Substitutions in a nanobody against an actinomycete NTF2 family protein

The starting design is a 124-residue nanobody that sits on its target, a nuclear transport factor 2 family protein from Actinomycetes, mainly through CDR2 and CDR3. The structures and binding effects described here may be plausible, but all are computed and none is measured.

Target sequence, possibly one domain of the protein: MSATATPDRRQDHGEILALLTAYVFGLDRRDFTRVASVFTEDAVVQNVFDAYLPEGERFSGVTTGGRAVAEGARKLFGSLDATQHLLGAQSIELTETGAHASTQIVAHHHRGSGHYHTGGTYEDDLVRTPDGWRISRRTLHIHWTTGSPDVVLAP

Starting nanobody: QVQLVESGGGLVQPGGSLRLSCAASGFTLSSYIMGWFRQDPGKEREFVAALAAALGLTAYADSVKGRFTISRDNAKNTLYLQMNNPKPEDTAVYYCARDKKFSFKVGPSAFAYWGQGTQVTVSS

Predicted starting complex, target first:
């Protein structure tokens, strides 16, 4: 058995998990500096609704950079009474230059007696940087919703 | 008292540009999914573009993707459609509309509250 096959694999997995955890706690605690910090400066983040429909019949949007992601989250979630982003099953695949993570997500949004909840999957490409692991590309596939999106759509 | 009023239509040369406006009253535009549709005489209304502004999401028909851009100005409560590089087949009456329910479907049956329309004619 080769002792040199992947000596840092457990540490890399733990660091990537900690990064993903920091993101969702950043959102729910309104720590938008933390939210921005998990991404590279030029990260490409895409949200896709109903990924199983033909492209011309679904909504999507792209945001570039962690600061822009954090500002979008601040506008969308900052005034809500509560949010809770629950990470579920994860698959992390390490490569020589980076990693890919697939993470199930259920997101809860509350305002007054109203709610809007989403179920989806984060598909993340990650890279090693001098300051640790960072997300360089994220696609959020939103598979289902319940409640009323007017909870997150400001009046 | 929901009202949508389109403007900015007219004659445009192929390869030029035109911007349509849709002034909304009686509701806050950014709180809904808004859409642009177009209609040729004798045909059903055809989806062009939609915007869920609060979520930062857009959708475009394949025939206009890369040429048309949907946007809004919250201060003016106004929706826009920027039409770049128009083609003769873009000739139609253009309508703006508001989503019936919080649906992410783009068919005309998913929308309510329609404007009166504005004519766009692309000369050959």
């Amino acid at each position: 058995m080769s002792a040199t096959a992947t000596p840092d694999r457990r540490q890399d997995h733990g660091e990537i998990l900690a990064l993903l955890t920091a993101y969702v706690f950043g959102l729910d605690r309104r720590d938008f500096t933390r939210v921005a910090s998990v991404f590279t400066e030029d990260a490409v983040v895409q949200n896709v609704f109903d990924a199983y429909l033909p492209e011309g019949e679904r909504f999507s949007g792209v945001t570039t950079g962690g600061r822009a992601v954090a500002e979008g989250a601040r506008k969308l979630f900052g005034s809500l009474d509560a949010t809770q982003h629950l990470l579920g099953a994860q698959s992390i695949e390490l490569t020589e230059t980076g990693a890919h993570a697939s993470t199930q997500i259920v997101a809860h949004h509350h305002r007054g007696s109203g709610h809007y909840h989403t179920g989806g999957t984060y598909e993340d490409d990650l890279v090693r940087t001098p300051d640790g692991w960072r997300i360089s590309r994220r696609t959020l596939h939103i598979h289902w919703t319940t409640g009323s999106p007017d909870v997150v759509l400001a009046p | 008292q929901v009202q949508l009023v389109e403007s900015g239509g007219g004659l445009v040369q192929p390869g030029g540009s035109l911007r349509l406006s849709c002034a909304a009253s009686g509701f806050t535009l950014s709180s809904y999914i808004m859409g642009w549709f177009r209609q040729d005489p004798g045909k059903e209304r055809e989806f062009v573009a939609a915007l869920a502004a609060a979520l930062g999401l857009t959708a475009y028909a394949d025939s206009v993707k890369g040429r048309f851009t949907i946007s809004r100005d919250n201060a003016k409560n106004t929706l826009y459609l920027q039409m770049n590089n128009p083609k003769p087949e873009d000739t139609a009456v253009y309508y703006c509309a508001r989503d019936k329910k919080f649906s992410f479907k783009v068919g005309p049956s998913a929308f309510a509250y329609w404007g009166q329309g504005t004519q766009v004619t692309v000369s050959s």

Residues are numbered sequentially along each chain, without an antibody numbering scheme. The binder's Ile33, Ala50, Leu57, Ala59, Phe104 and Val106 gather around Phe59, in a target loop, and Leu57 and Phe104 also reach the target's Phe49. Binder Thr58 makes a backbone-to-backbone hydrogen bond with Ser60, on a target strand. Nearby, the binder's Ala54, Leu55 and Phe102 meet a patch formed by target Leu76, Pro149, Asp150 and Leu153. Framework Lys65 adds a salt bridge to target Glu55. Each design is compared with the parent sequence, meaning the best one up to that point.

The first substitution, D99S in CDR3, is predicted to be helpful. Neither aspartate nor serine has a lasting contact with the target, so the contacts do not explain the gain. Removing a negative charge might suit a site bearing several acidic residues, but that is conjecture. Ser99 enters the parent sequence.

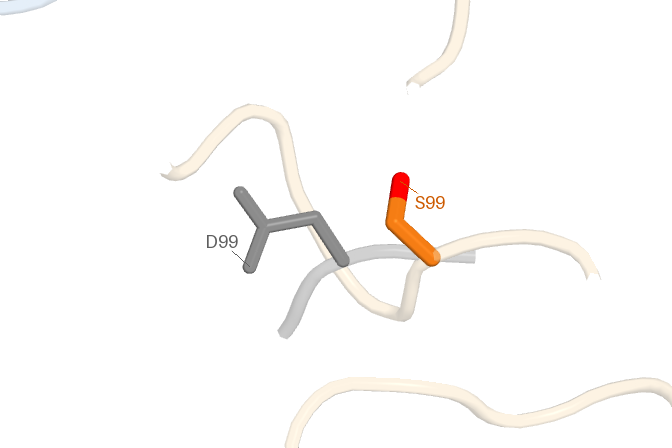
D99S, with no target residue near enough to draw; close-ups show the old side chain in gray, the new in orange and target residues in blue. Here and below, any dashes link polar atoms that lie close in one sampled model; the text follows the consensus of the predictions, so the two can differ.

With A50M and L57I together in CDR2, the nanobody is far less likely to bind, by the model. In the parent, Ala50 rests on target Phe59, and Leu57 lies against Phe49, Phe59 and Ser60. The new design cannot be placed on the target with confidence. Methionine may be too long, or isoleucine branched in an awkward place, but the two effects cannot be separated. Neither is kept.

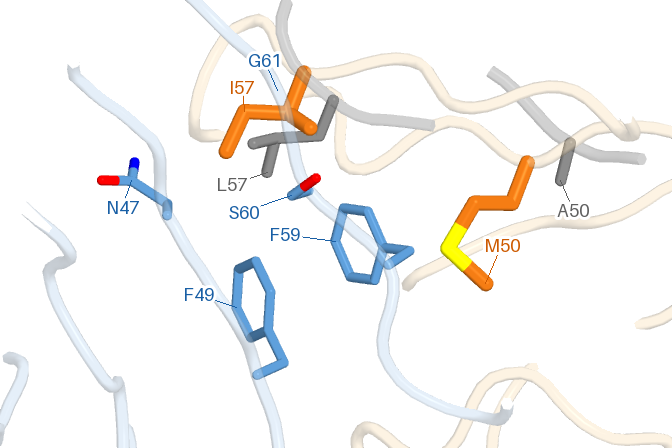
L57I and A50M, with target Asn47, Phe49, Phe59, Ser60 and Gly61.

L55Y, also in CDR2, is computed to be strongly favorable. In the current parent, Leu55 packs only against target Leu76. Tyrosine keeps that contact, extends to Tyr116, Pro149 and Val152, and hydrogen bonds to the backbone of Pro149. Binder Phe102 also picks up contact with target Asp150. The ring probably fills a mostly nonpolar space that leucine leaves open, while its hydroxyl can anchor it to the main chain. Tyr55 is carried forward.

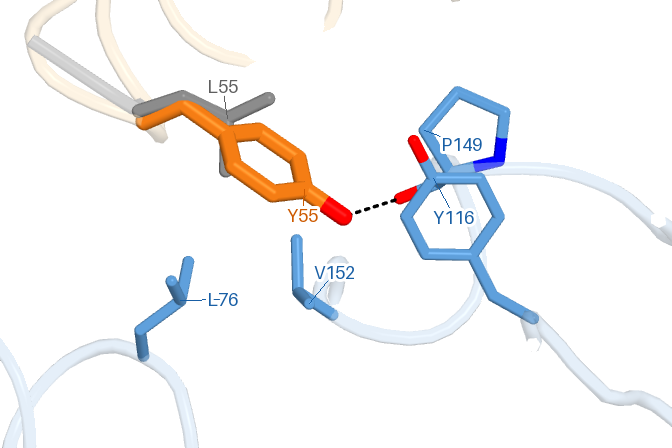
L55Y, with target Leu76, Tyr116, Pro149 and Val152.

The next design, V106I in CDR3, is predicted to be harmful. Valine touches target Glu57 and Phe59, whereas isoleucine retains only Phe59, and binder Ile33 loses its own contact with that ring. One extra methylene seems enough to disturb the packing around Phe59. Val106 stays.

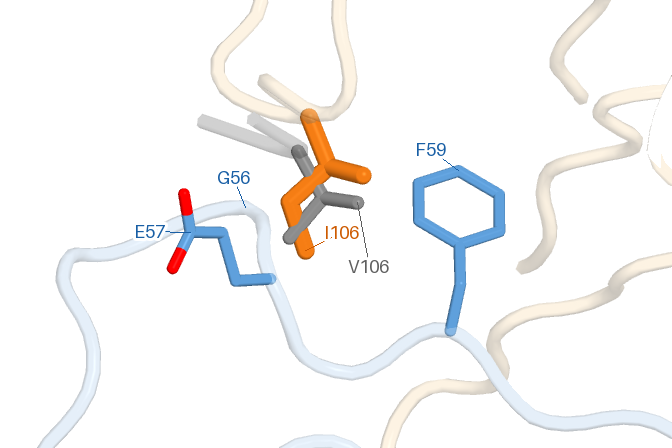
V106I, with target Gly56, Glu57 and Phe59.

F102W in CDR3 is computed to be highly unfavorable. Phenylalanine lies across target Pro149, Asp150 and Leu153, but tryptophan holds only Asp150. Binder Ala54 and Tyr55 now touch Leu153, and Tyr55 comes away from Leu76. The larger ring apparently fits this surface poorly and shifts the neighboring CDR2 contacts. The parent keeps Phe102.

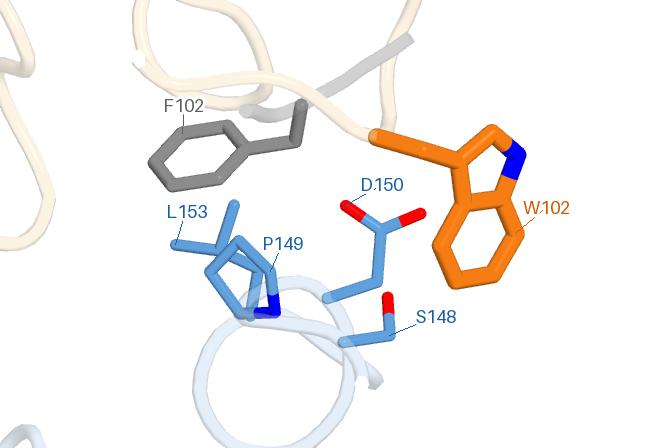
F102W, with target Ser148, Pro149, Asp150 and Leu153.

A112G, late in CDR3, is predicted to be harmless, with no clear gain either. The position makes no consistent contact with the target as alanine or as glycine, which fits the loss of a methyl group mattering little. The parent sequence is unchanged.

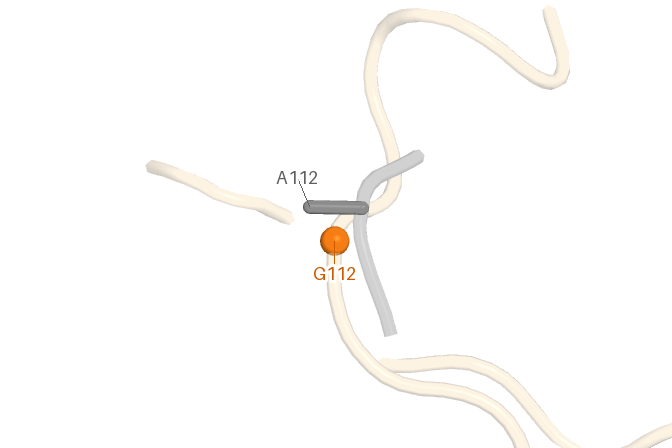
A112G, with no target residue close enough to be drawn.

Pairing S31H in CDR1 with F104M in CDR3 makes the design much less likely to bind, by the model. Ser31 only grazes target Leu153, while Phe104 nestles against Phe49, Phe59 and Pro149. After the substitutions there is no reliable docked structure. Losing a flat ring among two aromatics and a proline is a plausible cause, though the bulkier histidine could also contribute. Both are dropped.

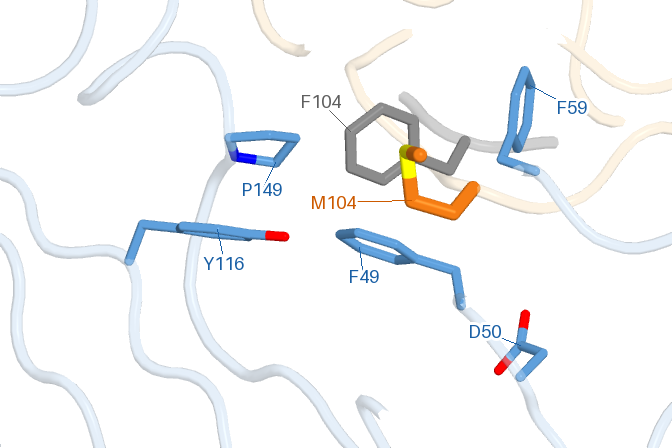
F104M, with target Phe49, Asp50, Phe59, Tyr116 and Pro149.

The combination of L57N and F104T is predicted to be very harmful. Leu57 and Phe104 both cover target Phe49 and Phe59, and with these polar replacements the nanobody's position becomes uncertain. Asparagine and threonine presumably offer the two rings too little nonpolar surface, although the share due to each is unknown. The parent retains both original residues.

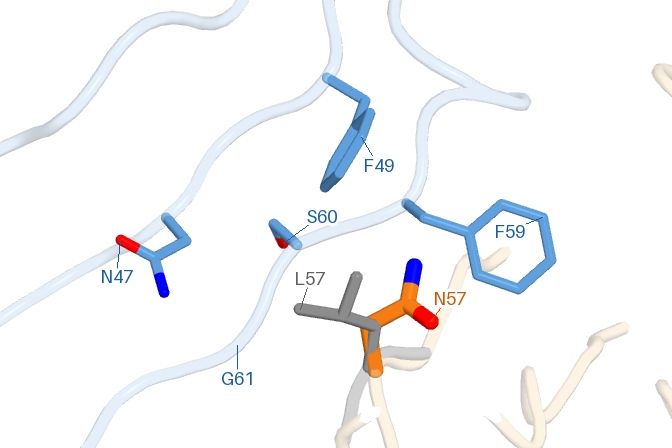
L57N, laid onto the earlier design's pose, with target Asn47, Phe49, Phe59, Ser60 and Gly61.

For A52S in CDR2, the computed effect is strongly unfavorable. In the parent, the methyl group of Ala52 sits against target Phe59; with serine, no dependable binding arrangement emerges. The substitution adds just a hydroxyl, which may be costly to bury beside an aromatic ring without a hydrogen-bond partner. Ala52 remains.

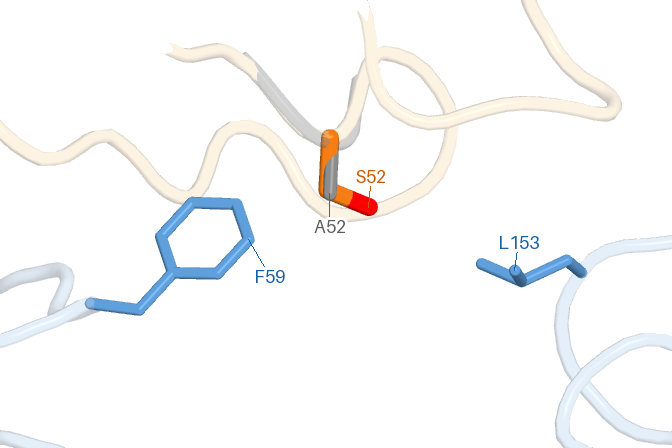
A52S, with target Phe59 and Leu153.

Y55N leaves the nanobody far less likely to bind, by the model. Tyrosine supplies packing against target Leu76, Tyr116, Pro149 and Val152, along with the hydrogen bond to the Pro149 backbone. The asparagine design has no well-defined placement. Asparagine can form hydrogen bonds too, but it probably lacks the reach and the nonpolar surface to stand in for the ring. Tyr55 is retained.

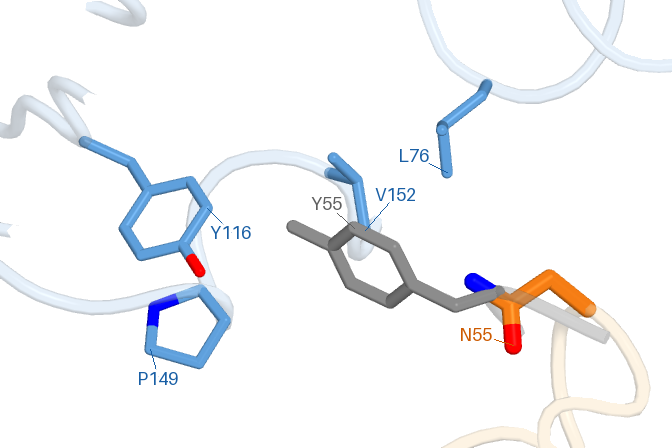
Y55N, laid onto the earlier design's pose, with target Leu76, Tyr116, Pro149 and Val152.

A52L is predicted to be severely harmful. Leucine still touches target Phe59, as alanine does, and binder Ala54 gains contact with Leu153. However, Tyr55 loses both its packing and its hydrogen bond with target Pro149, and Phe102 leaves Asp150. The added bulk seems to push these neighbors out of place. Taken with the serine result, this suggests that position 52 needs to be both small and nonpolar, and alanine stays.

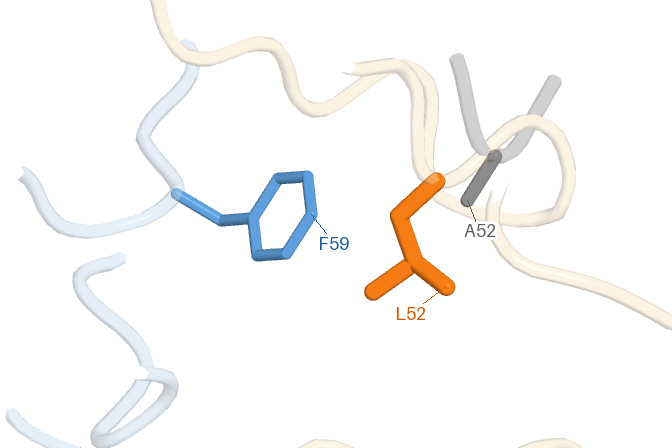
A52L, with target Phe59.

Two CDR3 substitutions, S103T and A110Y, are together computed to be favorable. Residue 103 only brushes target Pro149 before and after, and residue 110 has no persistent target contact in either form. The one new interaction is elsewhere, a hydrogen bond from binder Asp62 to the backbone of target Gly56. An indirect effect on loop shape or orientation is possible, but neither substitution can be credited alone. Both join the parent sequence.

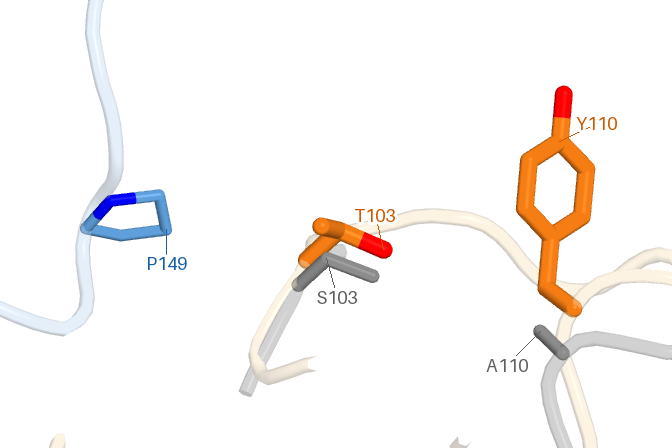
S103T and A110Y, with target Pro149.

With L57D alone, the design is much less likely to bind, by the model. Leucine's contacts with target Phe49, Phe59 and Ser60 give way to a complex that cannot be modelled confidently. Burying a carboxylate against two aromatic rings is likely to be costly. This design isolates position 57, and it agrees with the earlier paired designs in pointing to leucine, which is kept.

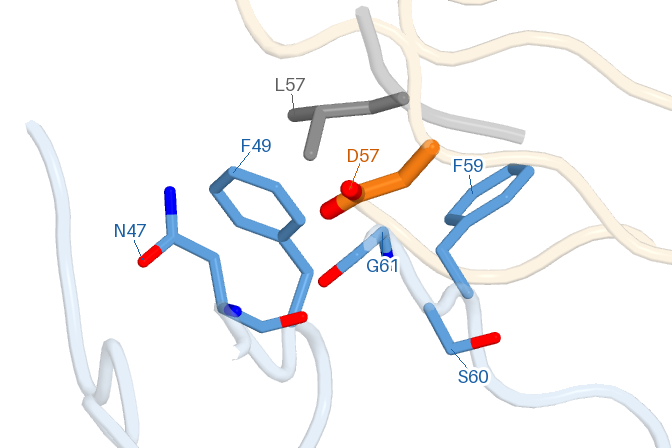
L57D, with target Asn47, Phe49, Phe59, Ser60 and Gly61.

The prediction for F102L is that it is very harmful. Leucine touches the same target residues as phenylalanine, namely Pro149, Asp150 and Leu153, and binder Tyr55 even gains Leu153, so the contacts alone do not account for the loss. Since tryptophan also fares badly, the size and flat shape of the phenyl ring may be what this surface accommodates best. Phe102 stays in place.

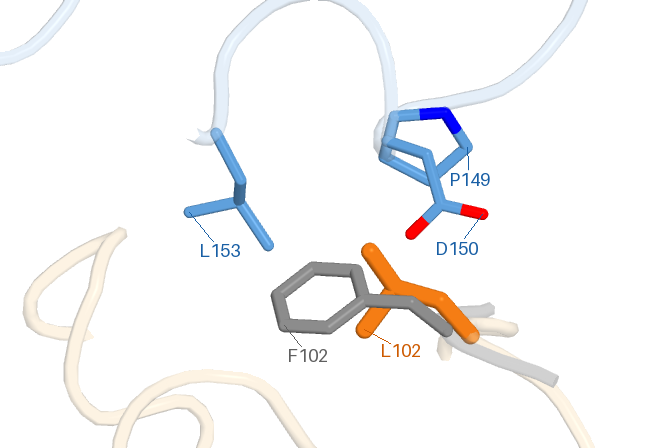
F102L, with target Pro149, Asp150 and Leu153.

A54Y in CDR2 is computed to be roughly neutral. Alanine has only glancing contact with target Leu76 and Leu153. Tyrosine packs against Lys75, Leu76, Val152 and Leu153, and a hydrogen bond involving backbone links it to Lys75. The position evidently has room for a ring, but the extra contacts bring no clear predicted benefit, for reasons they do not reveal. The parent keeps Ala54.

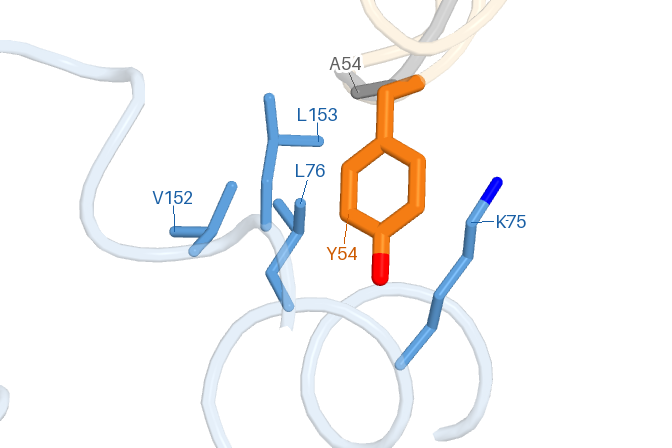
A54Y, with target Lys75, Leu76, Val152 and Leu153.

T58G in CDR2 turns out highly unfavorable in the computation. The main-chain hydrogen bond to target Ser60 survives, as it needs no side chain. Elsewhere, binder Tyr55 loses its packing on Pro149, Asp62 its hydrogen bond to Gly56, and Lys65 its packing on Glu55. Threonine favors an extended backbone, so flexible glycine may loosen the segment that positions these residues. Thr58 is kept.

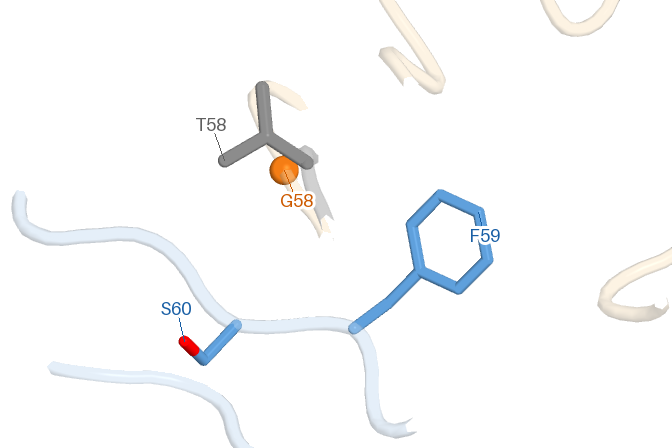
T58G, with target Phe59 and Ser60.

The best design overall carries L55Y, D99S, S103T and A110Y. It has a confidently predicted interface and is far more likely to bind than the starting design, by the model.

Final nanobody: QVQLVESGGGLVQPGGSLRLSCAASGFTLSSYIMGWFRQDPGKEREFVAALAAAYGLTAYADSVKGRFTISRDNAKNTLYLQMNNPKPEDTAVYYCARSKKFTFKVGPSYFAYWGQGTQVTVSS

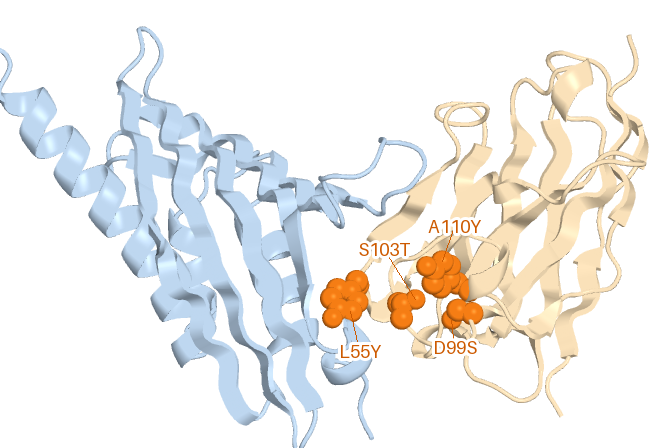
The whole final complex, with the target in pale blue, the binder in pale orange and the side chains that differ from the start as orange spheres.

The predictions favor a binder that closely covers the target's Phe59 and Phe49 with nonpolar side chains. That means leucine at binder position 57, alanine at 52 and valine at 106, supported by Ile33, Ala50 and Ala59. Phe104 also looks worth keeping, though it is only ever changed alongside another residue. On the adjoining patch, they favor tyrosine at 55, which in the final model touches target Phe49, Leu76, Pro149 and Val152 and hydrogen bonds to the Pro149 backbone, and phenylalanine at 102, against Pro149, Asp150 and Leu153.

Around this core, the predictions favor threonine at 58, where the backbone pairs with target Ser60. Binder Lys65 and Lys105 form modelled salt bridges to target Glu55 and Asp50, though neither is tested by substitution. Ser99 and the Thr103 and Tyr110 pair are favored with little or no direct contact, while positions 54 and 112 tolerate the changes tried. The things to avoid, by the model, are polar or charged groups against Phe59, extra bulk at 52 or 106, a short polar residue at 55, a larger ring or an aliphatic replacement at 102, and glycine at 58.